User: The target is the nitrogen fixation protein NifZ from Reinekea: MNTVANQVPKFAYGDEVRVVKNIRNDGTYQSNIKGRLLARRGRTGFIRHAGYYQQDQIVYQVHFLDTNEIIGCREVELISAKEHWVNNDFEYGDKAVLTVALNLEGQRIASKNDTVTVLAVDRENDEICYRIQIGEHDIDVPARALTLPADETAGLG

The starting nanobody is: QVQLVESGGGLVQAGGSLRLSCAASGFTKSVWRMEWYRQAPGKEREGVASISLSGHGTRYADSVKGRFTISRDNAKNTVYLQMNSLKPEDTAVYYCNVQDLSGDDTLTNYWGQGTQVTVSA

Predicted starting complex, target first:
């Protein structure tokens, strides 16, 4: 491990950490399947090593016990597993399906089962909520108002 | 019959404080989210602050952060907006908005009639 003066890795060997974003294969560490999901956000694992990638980024080797895999994660992709975490099902740009109808100022603007686009995730509430776009409206809804499209998990085939 | 009653508006000098209240009635359960909006003459209505069911999830417009505090009393379905260090630019009609997801089929936004806040120089 190559440590620069006054720089201390945020995490140490054996620390339990949580992945805060999906980690995908960028083509540099393993198989030539670029874009493959290596670790889903919200999973926890244990720090086994900290090193540098391209001489300027701290990269941790994170051991995920349930799959017995070691995945390289950048420091910004991790938090301590002791930190509060509420999982979100959707990110910016995702399609989601309404489980409820939406009324605004007495007018029905969307129906159950309509498809909407997620514009933002708000994790600051005790319940995850999403800003969604429907027609000309941007509106906040609770997480339980959205569900996955029937074919979203099969979007690549 | 769903009703929203705002109160607490008025005239205040710059640097002063006001506390707005909005009591929501006619709902069968606590509303999911309560919000304050405002609309100045000639401008579009803008969001000011919001608060979640538990009272812990709060958001503020950048223009009011550090000066305004939103809170709620779930037993009374009432939301409050404490407005400190008021500026003439805060002059507007302030509207209460509640989002209700009772009945499991429909998310509905309800609006109050508004309360005038005027901040003199």
């Amino acid at each position: 491990m190559n440590t620069v003066a006054n720089q201390v890795p945020k995490f140490a060997y054996g620390d339990e950490v949580r992945v805060v974003k999906n980690i995908r294969n960028d083509g540099t560490y393993q198989s030539n399947i670029k874009g493959r999901l290596l670790a889903r956000r919200g999973r926890t694992g244990f720090i086994r090593h900290a090193g540098y990638y391209q001489q300027d980024q701290i990269v941790y080797q994170v051991h995920f016990l349930d799959t017995n895999e070691i995945i390289g994660c950048r420091e910004v992709e991790l938090i301590s597993a002791k930190e509060h975490w509420v999982n979100n099902d959707f990110e910016y740009g995702d399609k989601a399906v309404l489980t409820v109808a939406l009324n605004l100022e007495g007018q029905r603007i969307a129906s159950k089962n309509d498809t909407v686009t997620v514009l933002a995730v708000d994790r600051e509430n005790d319940e995850i909520c999403y800003r969604i776009q429907i027609g000309e409206h941007d509106i906040d809804v609770p997480a339980r108002a959205l569900t996955l499209p029937a074919d979203e998990t099969a979007g690549l085939g | 019959q769903v009703q929203l009653v705002e109160s607490g508006g008025g005239l205040v000098q710059a640097g002063g404080s006001l506390r707005l209240s909005c009591a929501a009635s006619g709902f069968t359960k606590s509303v999911w989210r309560m919000e304050w909006y405002r609309q100045a003459p000639g401008k579009e209505r803008e969001g000011v602050a919001s608060i979640s069911l538990s009272g812990h999830g709060t958001r503020y417009a950048d223009s009011v952060k550090g000066r305004f505090t939103i809170s709620r009393d779930n037993a009374k379905n009432t939301v409050y907006l404490q407005m400190n260090s008021l500026k003439p630019e805060d002059t507007a009609v302030y509207y209460c908005n509640v989002q209700d997801l009772s009945g499991d089929d429909t998310l509905t936004n309800y609006w109050g009639q508004g309360t005038q806040v005027t901040v003199s120089a």

Where do they meet?

Model: The binder's CDR3 pairs backbone to backbone with a target strand at Ala101 and Asn103. Binder Trp32 rests against target Cys129, Val141 and Pro142, while binder Arg33 and Arg59 form salt bridges in an acidic patch comprising target Asp122 and Asp140. Numbering is sequential along each chain, not an antibody scheme. All structures and binding changes here are computed predictions, not laboratory measurements.

User: What does S54K/L107I do in the first trial?

Model: It is predicted to impair binding. Originally, CDR2 Ser54 hydrogen-bonds to target Asp126, and CDR3 Leu107 nestles against target Leu102, Val141 and Pro142. The variant cannot be placed reliably, so its contacts are unknown and neither substitution can be singled out.

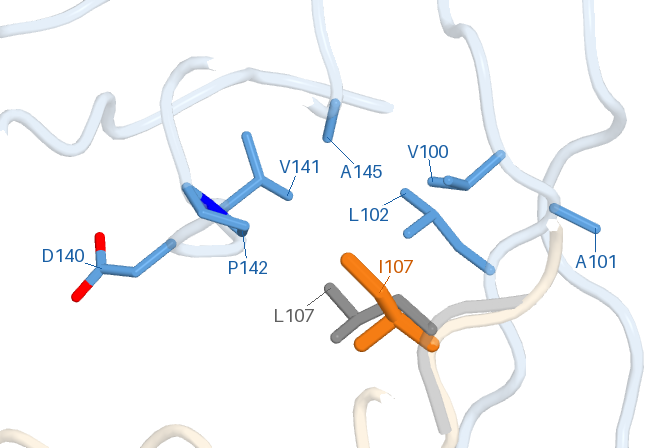
L107I near target Leu102, Val141 and Pro142, with the old side chain gray, the new one orange and target residues blue. The close-ups each come from a single predicted structure, whose polar contacts are dashed; a bond that most other predictions lack is treated as absent in the text.

User: And N109D?

Model: This substitution is expected to enhance affinity and gives the current lead. In CDR3, Asp109 keeps asparagine's backbone pairing with target Asn103 and its contact with Leu104, and adds a hydrogen bond to the backbone of target Glu105. That bond plausibly outweighs repulsion between the two acidic side chains.

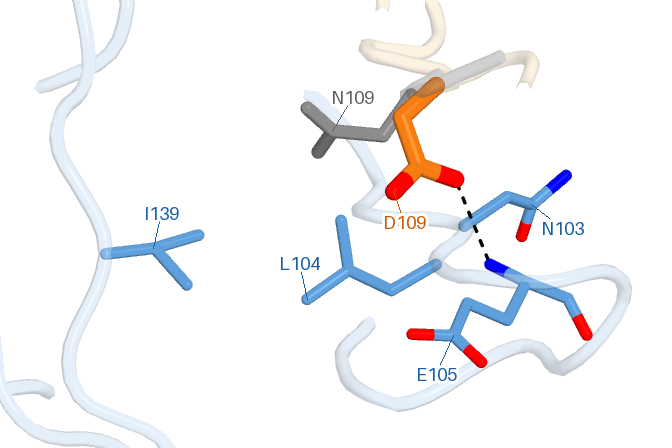
N109D beside target Asn103, Leu104 and Glu105.

User: How does L107Y/T108F fare?

Model: It is predicted to bind much worse. Binder Tyr107 trades target Val141 for Leu104 and Pro142 and hydrogen-bonds to the Asp140 backbone, while binder Phe108 touches target Asn103 as threonine does. Binder Asp109 loses its backbone pairing, suggesting that the adjacent rings strain the strand.

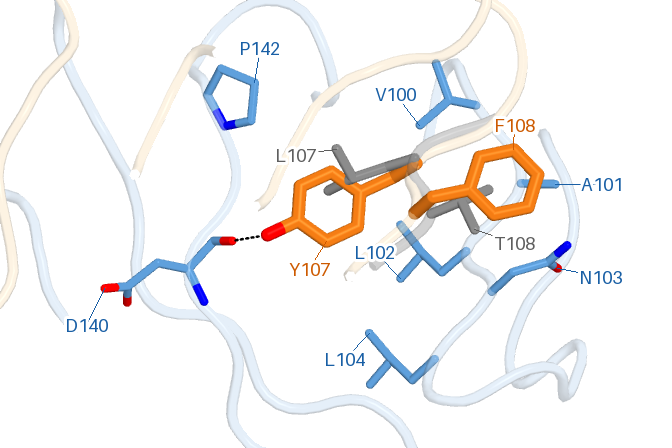
L107Y/T108F with target Asn103, Leu104, Asp140 and Pro142.

User: What about S52F/D104L/T106L?

Model: Together they are expected to reduce affinity sharply. In the current lead, binder Ser52 and Asp104 only graze the target, while Thr106 lies against target Ala101 and Asn103. Three polar side chains become hydrophobic, but no dependable complex emerges to show which matters.

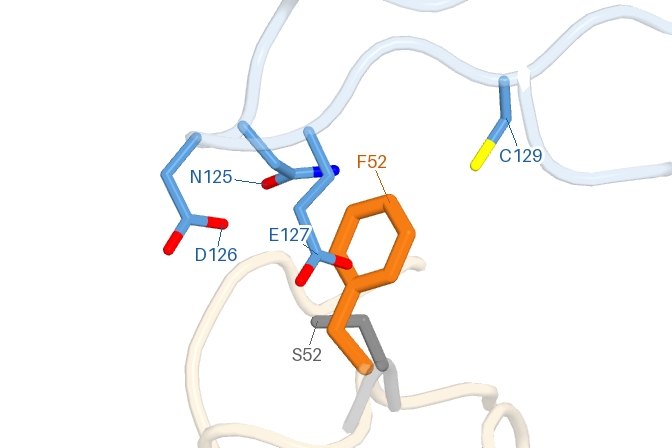
S52F overlaid on the earlier design's pose, near target Asn125, Asp126 and Glu127.

User: What happens with D105G?

Model: The variant is predicted to bind worse. Binder Gly105 preserves the backbone bond to target Ala101 but gives up the packing and salt bridge that Asp105 makes with target Lys112 in the current lead. New contacts from binder Arg33 and His56 apparently do not compensate.

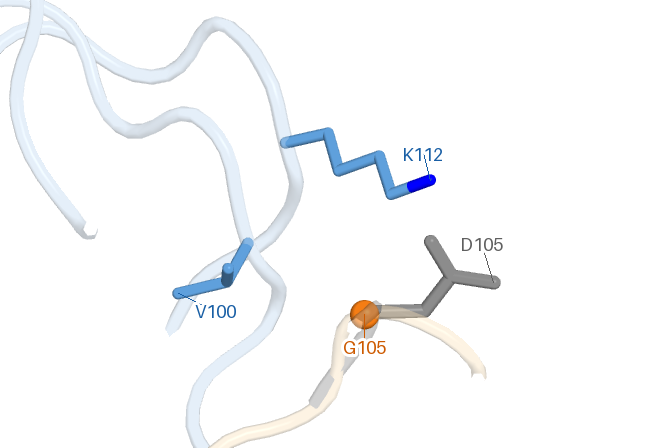
D105G with target Val100 and Lys112.

User: And L101P/T106S?

Model: This pair is predicted to impair binding severely. It replaces binder Leu101, which leans on target Val100 and Arg144, and removes a methyl group from binder Thr106. Proline might distort CDR3, but the modelled arrangement is too uncertain to tell.

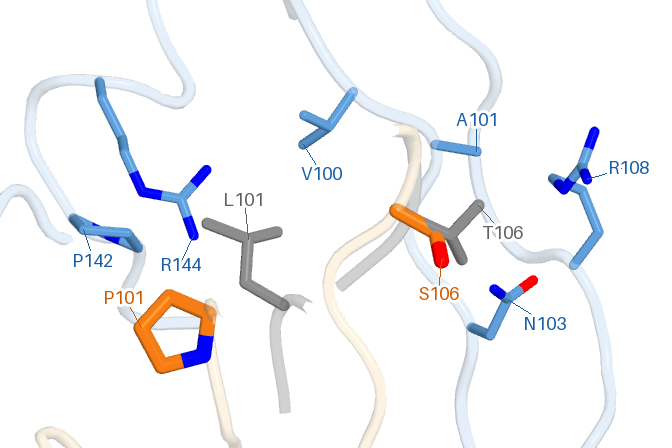
L101P/T106S near target Val100, Ala101, Asn103 and Arg144.

User: How about T106M/D109S?

Model: Much worse binding is predicted, with no trustworthy placement. Serine removes the binder carboxylate beside the target's Glu105 backbone, and methionine puts a long, flexible chain where threonine meets target Ala101 and Asn103. Either could contribute.

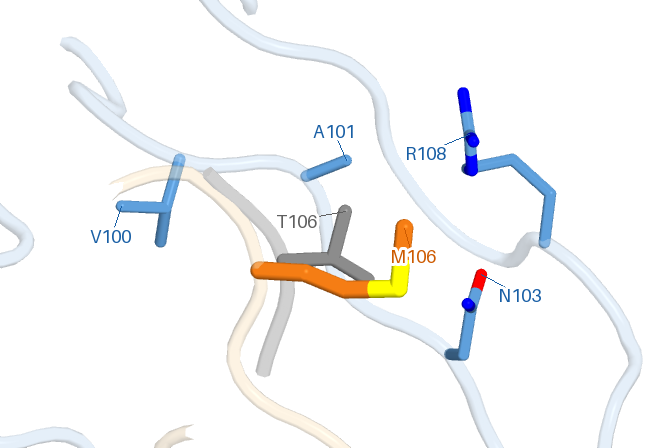
T106M near target Ala101, Asn103 and Arg108.

User: What does D104E do?

Model: Predicted affinity is essentially unchanged, so the current lead stays. Binder Asp104 only brushes target Val100 and Arg144, and glutamate brushes just Val100. Lengthening this peripheral acid seems to matter little.

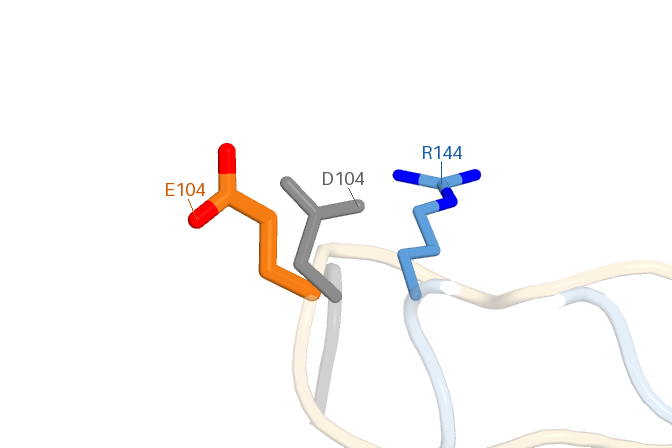
D104E beside target Arg144.

User: And the trial with D104L/L107D/D109N?

Model: It is expected to reduce affinity greatly. It puts a charge where binder Leu107 meets the target's hydrophobic Leu102 and Val141, and reverses the favorable N109D. Both are plausible costs, though the variant has no credible bound structure to confirm them.

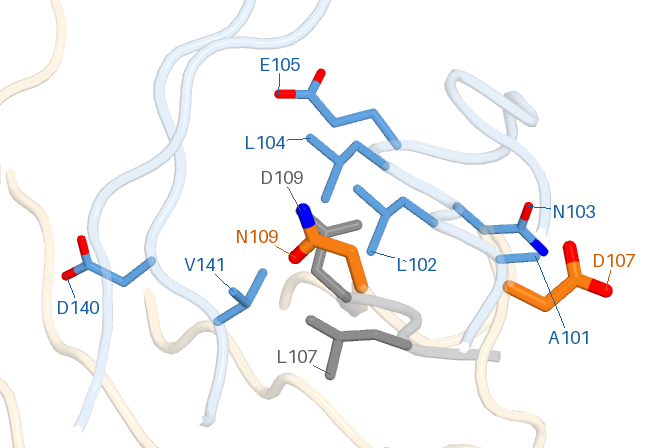
L107D/D109N overlaid on the earlier design's pose, with target Leu102, Glu105 and Val141.

User: What about Q99R?

Model: It is predicted to impair binding. In CDR3, Gln99 scarcely reaches target Asp140, whereas Arg99 lies against target Ile139, and binder Leu107 gains contact with target Pro142. These added contacts do not explain the decline.

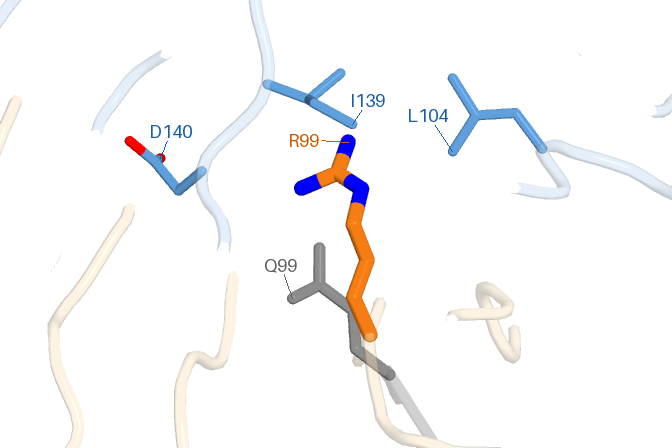
Q99R with target Leu104, Ile139 and Asp140.

User: How does D109G compare?

Model: It is predicted to bind far worse. Binder Gly109 still pairs with target Asn103 but loses the Leu104 contact and the bond to the Glu105 backbone. Binder Ser54 also loses its bond to target Asp126. Backbone pairing alone therefore seems insufficient at this position.

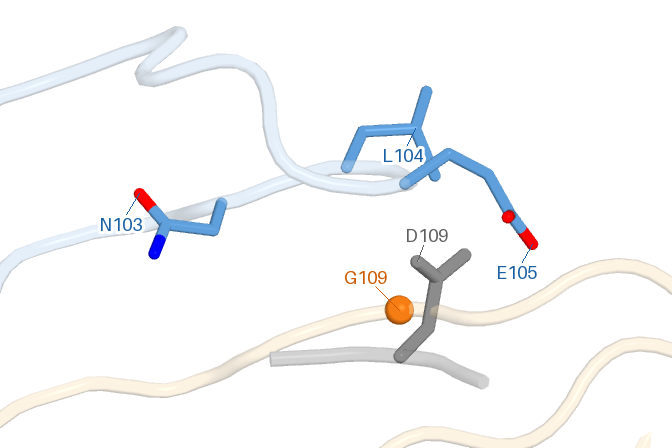
D109G beside target Asn103, Leu104 and Glu105.

User: And L101I/L107W/T108S?

Model: The combination is predicted to improve binding and becomes the current lead. Binder Trp107 keeps its backbone bonds and its contact with target Leu102, and exchanges Val141 for Asn103, Leu104 and Ile139. Binder Ile101 retains target Val100 and shifts from Arg144 to Pro142, while binder Ser108 largely withdraws from target Asn103. Binder Trp32 gains a hydrogen bond to target Glu127. The broad indole may cover this hydrophobic patch better, but its contribution is not isolated.

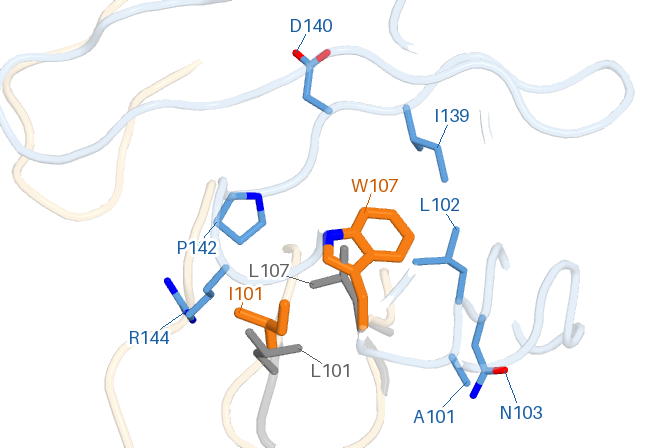
L101I/L107W with target Leu102, Asn103, Ile139 and Pro142.

User: What does S52G/T106D/W107F do?

Model: It is expected to reduce affinity. Binder Gly52 stays peripheral, Asp106 swaps packing against target Asn103 for a salt bridge to Arg108, and binder Phe107 exchanges target Asn103 and Leu104 for Val141 and Pro142. Binder Asp100 gains a salt bridge to target Arg144, but binder Asp109 loses its backbone pairing and Trp111 leaves target Glu105. The new ion pairs may not offset a looser fit along the strand.

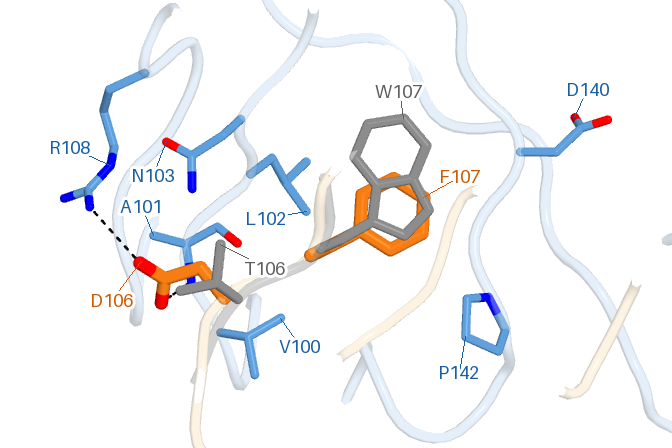
T106D/W107F near target Leu102, Asn103, Arg108 and Pro142.

User: How about L53H/D109E?

Model: This variant is predicted to bind much worse. In CDR2, His53 just reaches target Glu127, where leucine has no lasting contact. Binder Glu109 still touches target Leu104 but loses the hydrogen bonds to Asn103 and Glu105, and binder Trp107 loses target Leu104. Glutamate may be too long for aspartate's geometry, although His53 could also contribute.

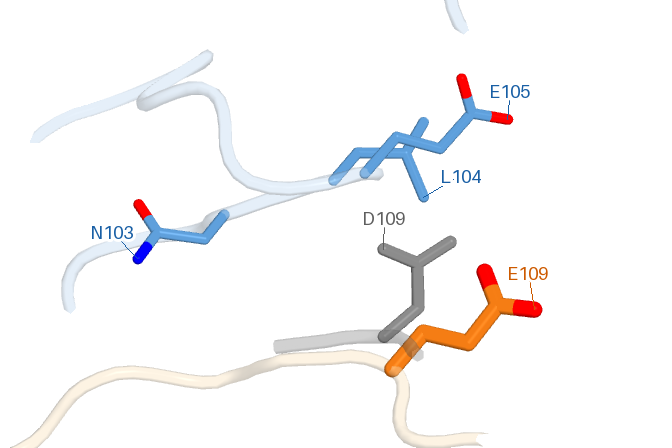
D109E beside target Asn103, Leu104 and Glu105.

User: And D105G/T106I?

Model: The pair is expected to enhance affinity and is carried into the current lead. Binder Ile106 touches target Ala101 as well as Asn103, and binder Gly105 keeps its backbone bond. Binder Asp109 takes over contact with target Glu105 from binder Trp111, while losing its own backbone pairing. Isoleucine's branched shape may suit the strand. Glycine, unfavorable alone earlier, may cost less here because the salt bridge to target Lys112 is already absent.

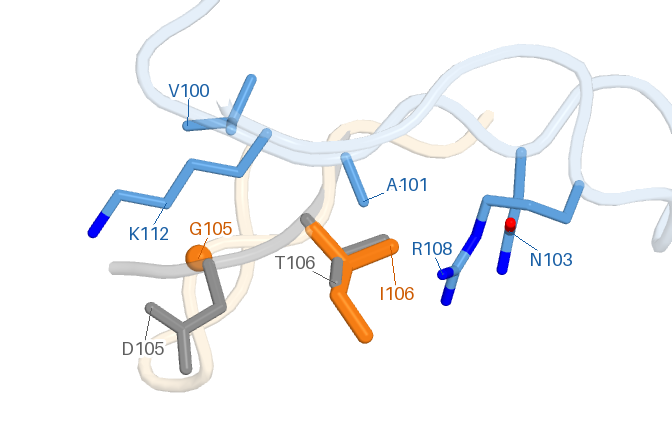
D105G/T106I with target Ala101, Asn103 and Lys112.

User: What happens with S30Y/G103P?

Model: It is predicted to impair binding. Neither binder position, in CDR1 and CDR3 respectively, consistently touches the target before or after, and binder Trp107 gains contact with target Val141. The contacts offer no explanation, though proline might restrict the loop.

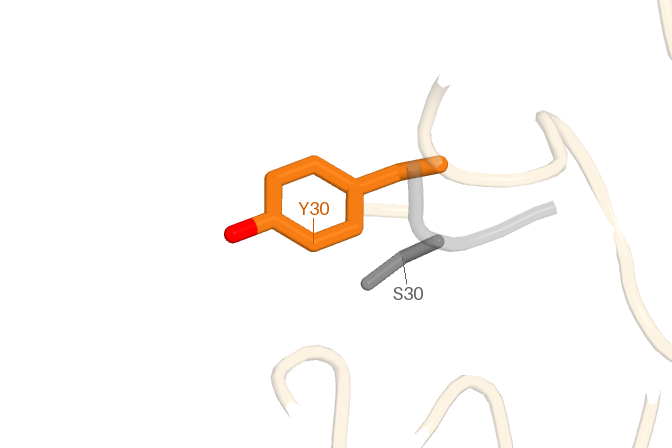
S30Y, with no target residue close enough to be drawn.

User: Which design is best overall?

Model: The one carrying L101I/D105G/T106I/L107W/T108S/N109D is predicted to bind far better than the start, with a confidently modelled interface. Its sequence is: QVQLVESGGGLVQAGGSLRLSCAASGFTKSVWRMEWYRQAPGKEREGVASISLSGHGTRYADSVKGRFTISRDNAKNTVYLQMNSLKPEDTAVYYCNVQDISGDGIWSDYWGQGTQVTVSA

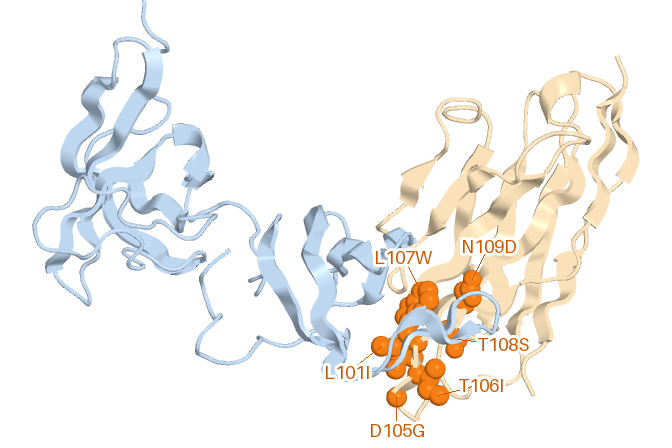
The final complex, with the target pale blue, the binder pale orange and side chains that differ from the start as orange spheres.

User: What does this target want from a binder?

Model: The predictions favor a CDR3 that pairs its backbone with target Ala101 and Asn103 and covers the neighboring surface with hydrophobic side chains. Binder Ile101 meets target Val100, Pro142 and Arg144, binder Ile106 lies along the strand, and binder Trp107 spans target Leu102, Leu104 and Ile139, although each enters alongside other substitutions. The clearest single preference is aspartate at binder position 109, where a short acid can bond to the target's Glu105 backbone.

Outside CDR3, the modelled interface uses aromatic Trp32 against target Cys129, Val141 and Pro142, the binder's positive Arg33 and Arg59 against target Asp140 and Asp122, and its small, polar Ser54 against target Asp126.

The predictions argue against replacing binder Asp109 or introducing Arg99. More tentatively, since these come in combinations, they disfavor proline at binder position 101 or 103, a charge at 107, and adjacent aromatic rings at 107 and 108.